Engineer: A lysine on a helix of this bacterial OsmC family peroxiredoxin sits where the heavy and light chains of our antibody Fv both reach it.

The target is: MSVSAQIKWIDGFQFVGRVGDGPAIILDNPEGGSGPSPMQVVLMGIAGCSGMDVVSILKKKRSTFKGLKINITGDRKEDHPKGYTKIQMEFLVYGQGVKPSDVERAVELSVTKYCSAIGSIQAEVDYSYRILEE

The starting Fv is: VH: QITLKESGPTLVKPTQTLTLTCTFSGFSLTTKYIGVSWIRQPPGKALEWLALIDLDDEKHNNPSLKSRLTVTKDTSKNQVVLTMTNMDPVDTATYYCARADFLDHLDYWGQGTLVTVSS VL: DIQMTQSPSSLSTSVGDRVTITCRASQGILWFVAWYQQKPGKAPKLLIYEASFLQSGVASRFSGSGSGTDFTFTISSLQPEDVATYFCQQTWSLPSTFGQGTKLEIK

Folding the sequences together gives this model.
């Protein structure tokens, strides 16, 4: 099965991306400032992919969570191509009565097994979680 | 290695209470992410999930049998006990216990015990 | 309860053939499907979990695919020892439910 997308140069370093006729995503460099950089979008894709796994698993486990945020950072190589060497993710799961064991296993299963975005990159991926009542 | 075995009566009269014991080794219900499930299979028919019990004492019974089923555990003996009240001939089946992982697939099964319900 | 409808109910084919068994859920269950093999007089054996992952110690000729409502189990090249009944199971919602089974025989 193949997946496709389109990206169009606008001006400077600004690009507009779409899948089909869907909503646009804007990419830019820091100087242009109209959107995240391409390398920041890679991080958001990784965190988003893993976040969807965690949400699905927690729903299956009938967790009482009510929110999820993921902090993600990546270390890059010194020389070109400056790809990620290490990525860190911190899963912040919000809700009262959330079982720590469900979160721990859901995050582990996503990061080490299910996340297709992580499976598509060469970086070492590390993770942690916290459960927050607000 | 990992084994489970069902024990209990093989013949029960209608209206009686069935008690089955699952004795297992190679794992413990003090271990995270692990539970024990009960499943039955009437002769020549599909498997029917009955119940699940895990480390947190979370118990889930099949709603169609909810008032008839009780599942308990004795972690020190590596045992789980299924009790099923008011047995009827339609309850004739092979009863299995199986280890359930975090996502409830059943990776190790006992050999099963046939329970016949008749006068 | 989520109904799992399995097809075909029986299948007779030759050693070396590709075997395909399908299972359809009455509602979306994401990827929470397992496949089991059961030989006469024996307990089921887990082959595939979470739609597509091969259980440890299971031969690589077995595979699974699908998500949502439609799931497929495949034996790439049938072996004599694969004669058995095969079941799907949804684990998304309790009570967990099984397909009625597919009896596989060799011509």
């Amino acid at each position: 099965m193949s997946v496709s997308a389109q990206i169009k140069w606008i001006d400077g370093f600004q690009f507009v991306g779409r899948v089909g006729d869907g909503p646009a995503i804007i990419l830019d460099n820091p100087e242009g400032g109209s959107g995240p950089s391409p390398m920041q979008v890679v991080l958001m894709g990784i965190a988003g992919c893993s976040g969807m796994d965690v949400v699905s698993i927690l729903k299956k486990k009938r967790s009482t969570f009510k929110g999820l945020k993921i902090n993600i950072t990546g270390d890059r190589k010194e020389d070109h191509p400056k790809g990620y060497t290490k990525i860190q993710m911190e899963f912040l799961v919000y809700g009262q009565g959330v079982k720590p064991s469900d979160v721990e296993r859901a995050v582990e299963l996503s990061v080490t097994k299910y996340c297709s975005a992580i499976g598509s990159i060469q970086a070492e991926v590390d993770y942690s979680y916290r459960i927050l009542e607000e | 290695q990992i084994t489970l075995k069902e024990s209990g009566p093989t013949l029960v009269k209608p209206t009686q209470t069935l008690t089955l014991t699952c004795t297992f080794s190679g794992f413990s219900l003090t271990t995270k992410y692990i539970g024990v499930s009960w499943i039955r299979q009437p002769p020549g028919k599909a498997l029917e999930w009955l119940a699940l019990i895990d480390l947190d004492d979370e118990k889930h019974n099949n709603p169609s049998l909810k008032s008839r089923l009780t599942v308990t555990k004795d972690t020190s003996k590596n045992q789980v006990v299924l009790t099923m009240t008011n047995m009827d001939p339609v309850d004739t089946a092979t009863y299995y216990c199986a280890r359930a992982d975090f996502l409830d697939h059943l990776d190790y099964w006992g050999q099963g015990t046939l329970v016949t319900v008749s006068s | 309860d989520i109904q799992m409808t399995q097809s075909p109910s029986s299948l007779s084919t030759s050693v070396g053939d590709r075997v395909t068994i399908t299972c359809r859920a009455s509602q979306g269950i994401l990827w929470f499907v397992a496949w089991y093999q059961q030989k006469p007089g024996k307990a089921p054996k887990l082959l595939i979990y979470e739609a597509s992952f091969l259980q440890s110690g299971v031969a690589s000729r077995f595979s699974g695919s699908g998500s949502g409502t439609d799931f497929t189990f495949t034996i790439s090249s049938l072996q004599p020892e694969d004669v058995a009944t095969y079941f799907c199971q949804q684990t998304w919602s309790l009570p967990s439910t099984f397909g009625q089974g597919t009896k596989l025989e060799i011509k």

How is that lysine held?

Analyst: It is target K60, numbering sequentially along each chain. It forms a salt bridge with heavy D104 and a hydrogen bond with the backbone of light T91, while heavy L103, light F32 and light W92 lie against it. Much of the surrounding target surface is basic too, including K61, R62, K99, R105 and K113. All structures and effects here come from a prediction model, and real binding may differ.

Engineer: Take that Fv as the template. What do heavy D54Y and light S93D do together?

Analyst: Heavy D54 only grazes target K99, and light S93 has no lasting contact. The mutant is predicted to bind better and becomes the template. Heavy Y54 hydrogen-bonds to target K61, light D93 brushes target R62, and heavy L103 picks up target Y114. The tyrosine's longer reach may help, as may an acid near an arginine, but their contributions cannot be separated.

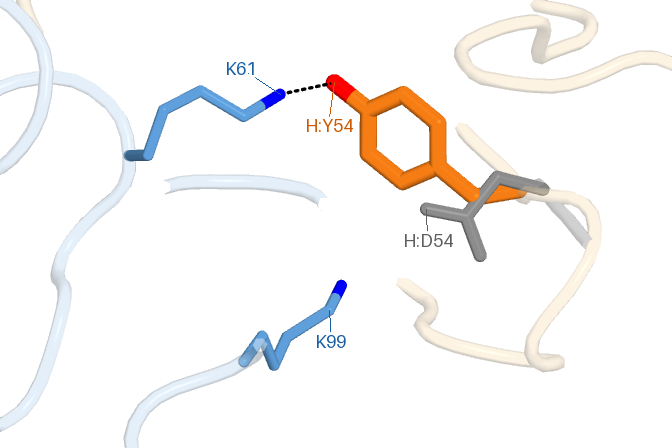
Heavy D54Y beside target K61 and K99, with the old side chain gray, the new one orange and target residues blue. Throughout, dashed lines are the polar contacts of just the one model drawn; the description keeps to bonds found in a majority of the models.

Engineer: What about heavy Y33R with light L94S?

Analyst: Heavy Y33 rests on target S101 and R105 and hydrogen-bonds to target E104, while light L94 leans on target R62. This pair is computed to be unfavorable, so the template stays. Heavy R33 keeps target S101 and gains a salt bridge to target D102, but sits near the positive charges of target K61 and K99. Light S94 makes no stable contact. Repulsion and lost packing could both outweigh the new bridge.

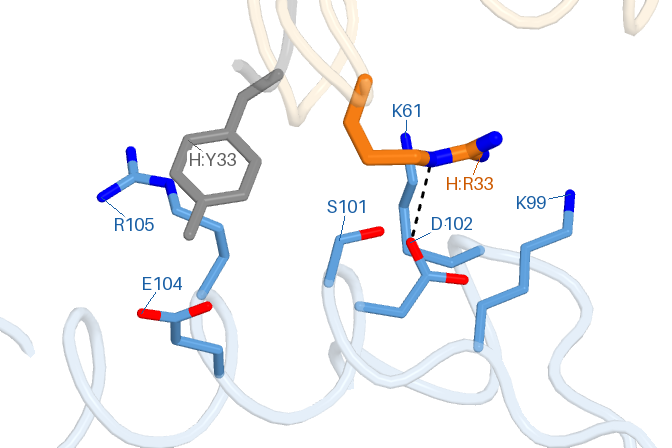
Heavy Y33R among target K61, K99, S101, D102, E104 and R105.

Engineer: And heavy D56Q alone?

Analyst: Heavy D56 forms a salt bridge with target K99. The mutant is predicted to bind worse and is set aside. Glutamine finds no steady partner, and light L94 also loses target R62. The position probably depends on negative charge, which a neutral amide cannot supply.

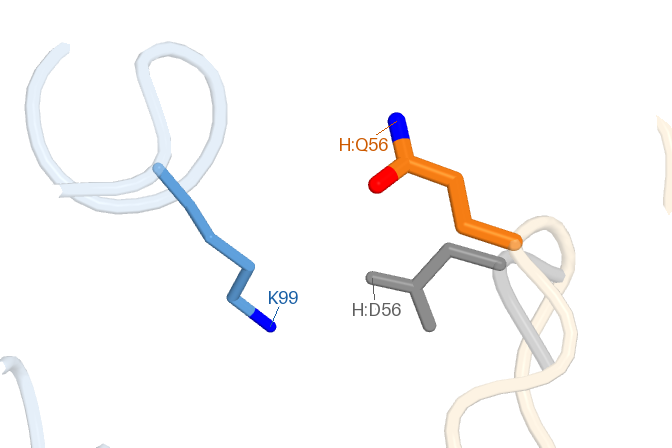
Heavy D56Q next to target K99.

Engineer: How do light W31L and light T91Y fare?

Analyst: Light W31 lies against target S56, and light T91 uses its backbone to bond to target K60. The substitutions are predicted to be tolerated, with no clear change, and are not carried forward. Light Y91 keeps the bond, as a backbone contact can. Light L31 just skims target Y114, heavy L103 loses its packing with target K60 and Y114, and light L30 loses target S56. The contacts do not explain why those losses cost so little.

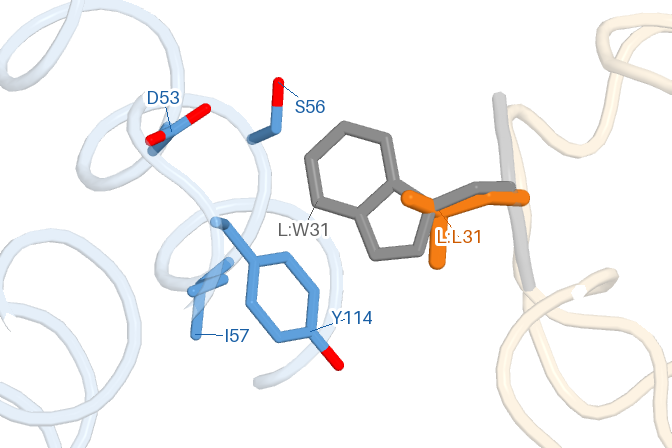
Light W31L with target D53, S56, I57 and Y114.

Engineer: Suppose heavy Y33E comes with heavy L103W.

Analyst: Heavy Y33 contacts target S101, E104 and R105, and heavy L103 nestles among target K60, L109 and Y114. The combination is predicted to be severely damaging and is dropped. No reliable bound arrangement emerges, so there are no new contacts to read. Losing a ring at one position or crowding the other could be responsible.

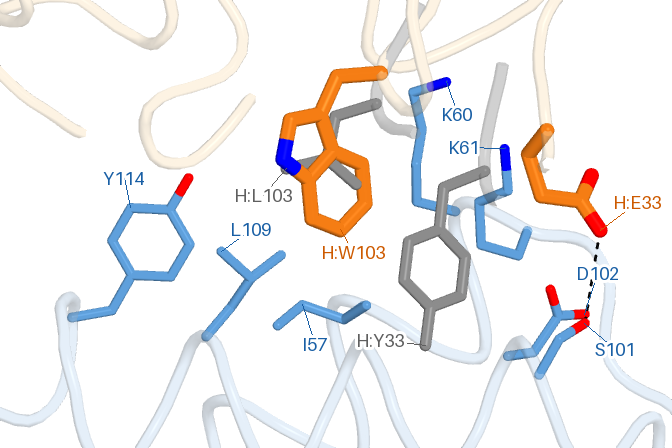
Heavy L103W and heavy Y33E with target I57, K60, K61, S101, D102, L109 and Y114.

Engineer: What happens with heavy F102Y?

Analyst: Heavy F102 sits among target I57, K61, D102, R105 and L109, with a backbone hydrogen bond to that K61. Adding the hydroxyl is computed to be unfavorable, and phenylalanine stays. The tyrosine bonds to both the side chain and backbone of target D102 but leaves target I57, and light L94 comes off target R62. Satisfying the hydroxyl may draw the ring away from its hydrophobic seat, so extra hydrogen bonds need not mean a gain.

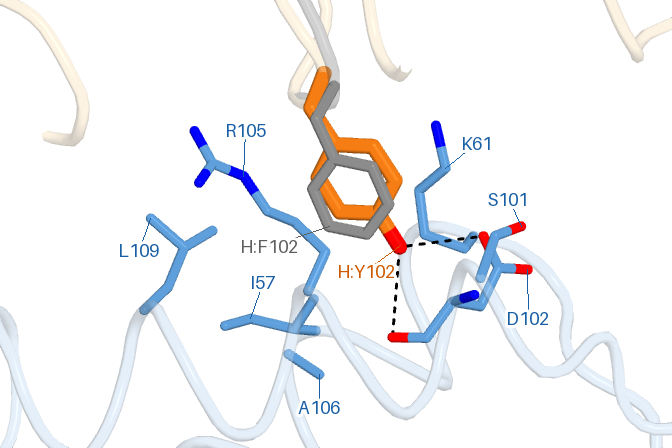
Heavy F102Y surrounded by target I57, K61, D102, R105 and L109.

Engineer: And heavy L103W by itself?

Analyst: This replaces only the leucine against target K60, L109 and Y114. The mutant is predicted to bind far worse and is discarded. It cannot be placed on the target with confidence, probably because the indole is too large for the space. This substitution would suffice to explain the earlier result with heavy Y33E, whose own effect remains unknown.

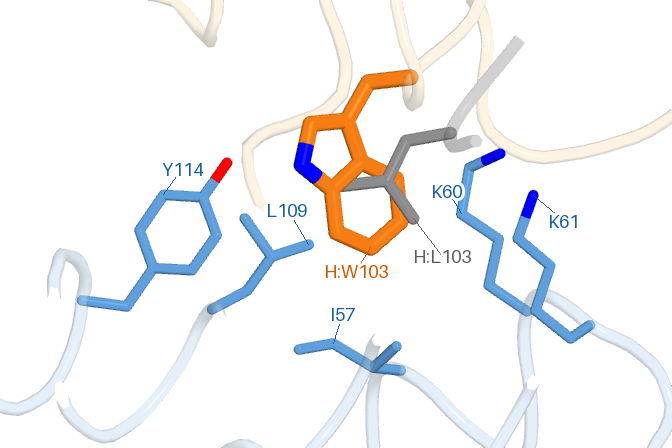
Heavy L103W among target I57, K60, K61, L109 and Y114.

Engineer: How does heavy L103Y compare with the template?

Analyst: The same leucine, touching target K60, L109 and Y114, gives way to tyrosine. That is computed to be strongly unfavorable, so leucine remains. Again no dependable complex appears. Both results suggest that a large, flat ring fits poorly where the branched aliphatic chain sits.

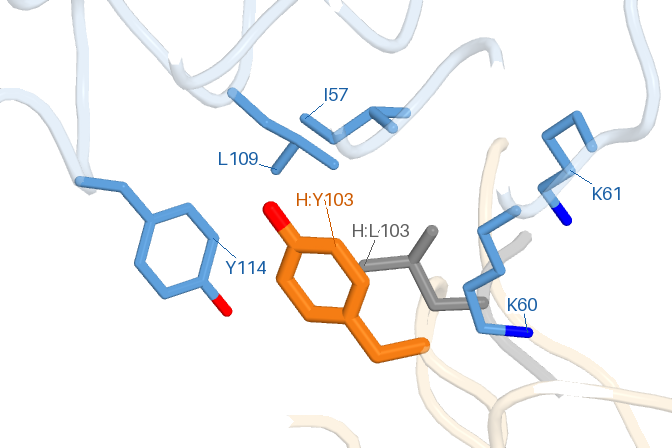
Heavy L103Y among target I57, K60, K61, L109 and Y114.

Engineer: What of heavy D56W plus heavy D104Y?

Analyst: Both aspartates form salt bridges, heavy D56 to target K99 and heavy D104 to target K60. Replacing them is predicted to be highly damaging, and the template is unchanged. The mutant has no trustworthy binding geometry. It likely suffers from trading the lysines' charge partners for bulky rings, though the share of each substitution is unclear.

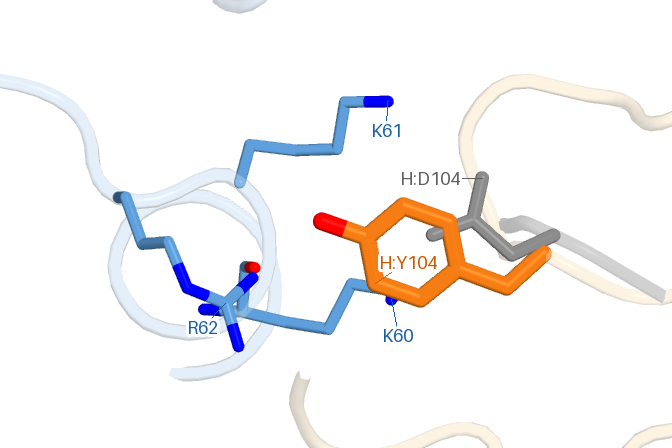
Heavy D104Y near target K60, K61 and R62, with the mutant laid onto the template's pose.

Engineer: What does heavy L55W do?

Analyst: Heavy L55 has no consistent contact with the target. Tryptophan there is predicted to be advantageous and joins the template. It settles against target S101, so the larger side chain seems to span a gap that leucine leaves open.

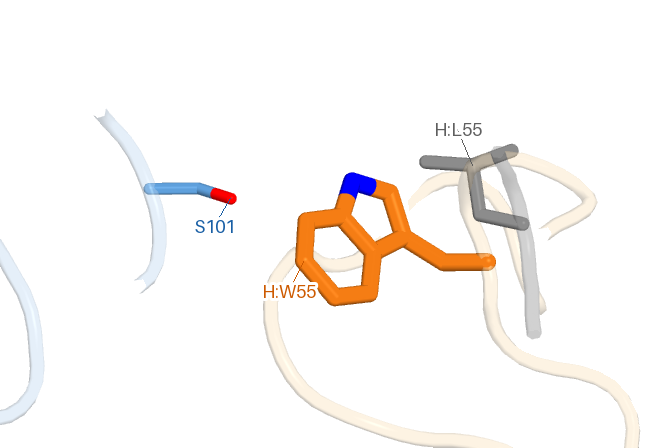
Heavy L55W beside target S101.

Engineer: And heavy F102L?

Analyst: The phenylalanine still touches target I57, K61, D102, R105 and L109. With leucine, the Fv is predicted to bind far worse, and the substitution is rejected. No convincing pose results. Leucine is hydrophobic too, but presumably lacks the size and flat face to fill this space. Taken with the tyrosine mutant, that points to a need for a nonpolar ring.

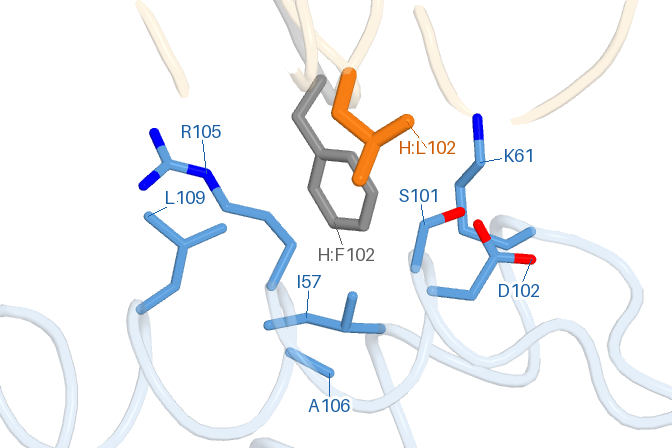
Heavy F102L surrounded by target I57, K61, D102, R105 and L109.

Engineer: How about heavy H60N?

Analyst: Heavy H60 makes only glancing contact with target R62. The substitution is computed to be favorable, and this mutant becomes the template. Asparagine touches that arginine just as lightly, so the contacts do not account for the gain.

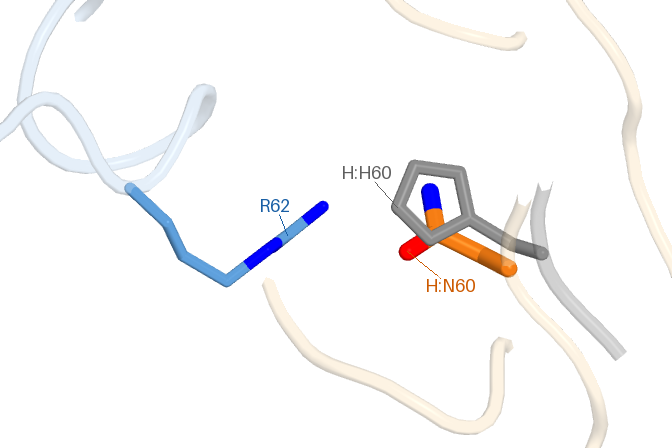
Heavy H60N near target R62.

Engineer: Consider heavy L103V with light Y49D.

Analyst: Heavy L103 meets target K60, L109 and Y114. Light Y49, a framework residue, lies along target K113 and hydrogen-bonds to it. The pair is predicted to be damaging and is not kept. Light D49 and light E50 both form salt bridges with target K113, but heavy V103 scarcely reaches target K60 and Y114, and heavy F102 loses target I57. Looser central packing may cost more than the new charge pairs return, although neither substitution is seen alone.

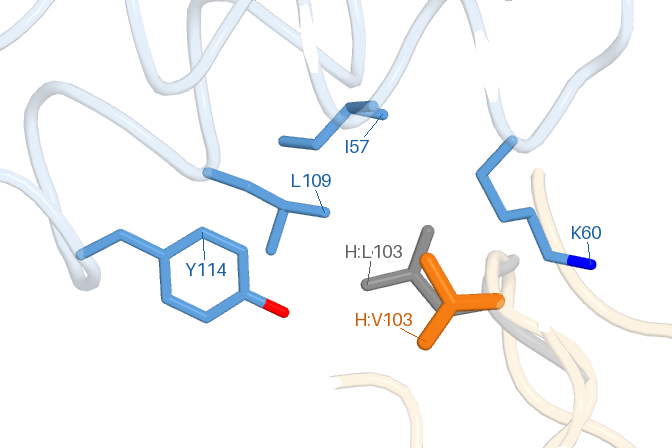
Heavy L103V with target I57, K60, L109 and Y114.

Engineer: What if heavy L103V is paired with heavy Y54E instead?

Analyst: In this template heavy Y54 only brushes target K61, while heavy L103 has the same contacts as before. This mutant is computed to be very unfavorable, so the template holds. Heavy E54 forms a salt bridge with target K61, as light E50 does with target K113. The valine retains only target K60, heavy F102 loses target I57, and light F53 loses target Y114. Added salt bridges again seem a poor exchange for packing. Valine is the shared suspect, but removing the tyrosine may also matter.

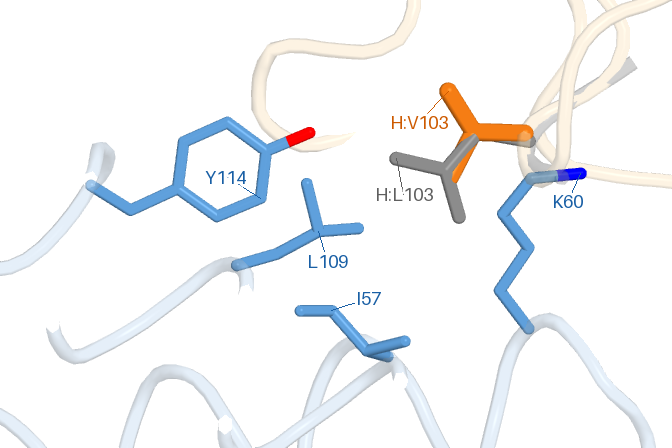
Heavy L103V beside target I57, K60, L109 and Y114.

Engineer: What comes of heavy Y33W and light F32Y?

Analyst: Heavy Y33 bonds to target E104 and rests on target S101 and R105, and light F32 lies against target I57 and K60. Together the substitutions are predicted to bind worse, and neither is adopted. Heavy W33 covers the same target residues, but its hydrogen bond moves to the backbone of target S101. Light Y32 bonds to target S56 and keeps target K60 while giving up target I57. Either the lost bond to the glutamate or the lost nonpolar contact could be the cause.

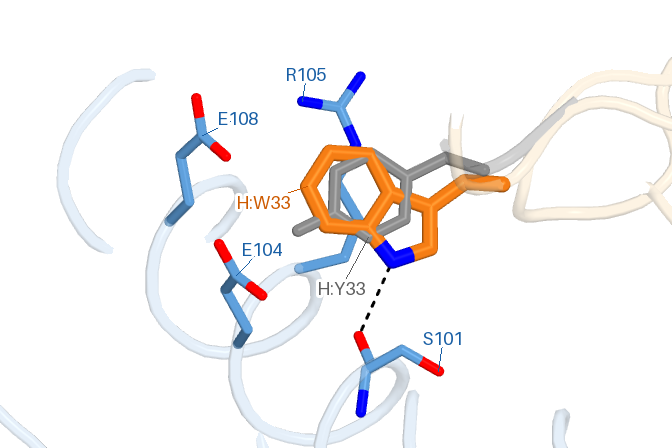
Heavy Y33W with target S101, E104, R105 and E108.

Engineer: And light L30E with light E50M?

Analyst: Light L30 rests on target S56, and light E50 hardly reaches target Y114. This pair is predicted to be advantageous and enters the template. Light E30 hydrogen-bonds to target S56, and light M50 lies against target Y114. Light F32 takes over from light W31 on target S56, while heavy F102 loses target I57. A polar partner for the serine and a flexible nonpolar one for the ring both make chemical sense, but neither earns the credit alone.

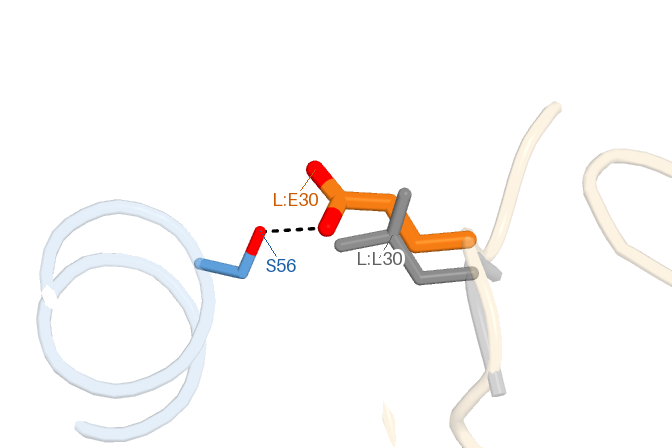
Light L30E next to target S56.

Engineer: Which design stands highest overall?

Analyst: That last template, which is predicted to bind far better than the start. It carries heavy D54Y, L55W and H60N, and light L30E, E50M and S93D.

Its sequence is: VH: QITLKESGPTLVKPTQTLTLTCTFSGFSLTTKYIGVSWIRQPPGKALEWLALIYWDDEKNNNPSLKSRLTVTKDTSKNQVVLTMTNMDPVDTATYYCARADFLDHLDYWGQGTLVTVSS VL: DIQMTQSPSSLSTSVGDRVTITCRASQGIEWFVAWYQQKPGKAPKLLIYMASFLQSGVASRFSGSGSGTDFTFTISSLQPEDVATYFCQQTWDLPSTFGQGTKLEIK

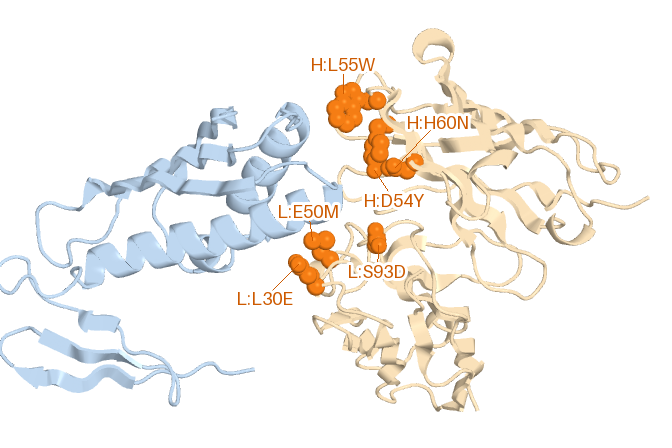
The whole final complex, with the target pale blue, the binder pale orange and side chains that differ from the start as orange spheres.

Engineer: So what does this target want from a binder?

Analyst: The predictions favor a closely fitted hydrophobic center, with phenylalanine at heavy 102 against target K61, R105 and L109, and leucine at heavy 103 against target I57, K60, L109 and Y114. Around it they favor matched charges: heavy D104 for target K60, heavy D56 and E58 for target K99, and heavy K32 for target E104. Of those charges, only heavy D56 is tested alone.

Farther out, the preferred design has tyrosine at heavy 33 for packing and a hydrogen bond, and tryptophan at heavy 55 to reach target S101. Light F32 and W92 flank target K60, light Y49, M50 and F53 cover target K113 and Y114, and light E30 offers target S56 a polar partner.

The predictions argue against shrinking the heavy 102 side chain or adding a hydroxyl to it, putting large rings or probably valine at heavy 103, and neutralizing heavy 56. They also suggest caution with positive charge near the target's lysines, and with any new salt bridge or hydrogen bond that comes with a poorer fit at the center.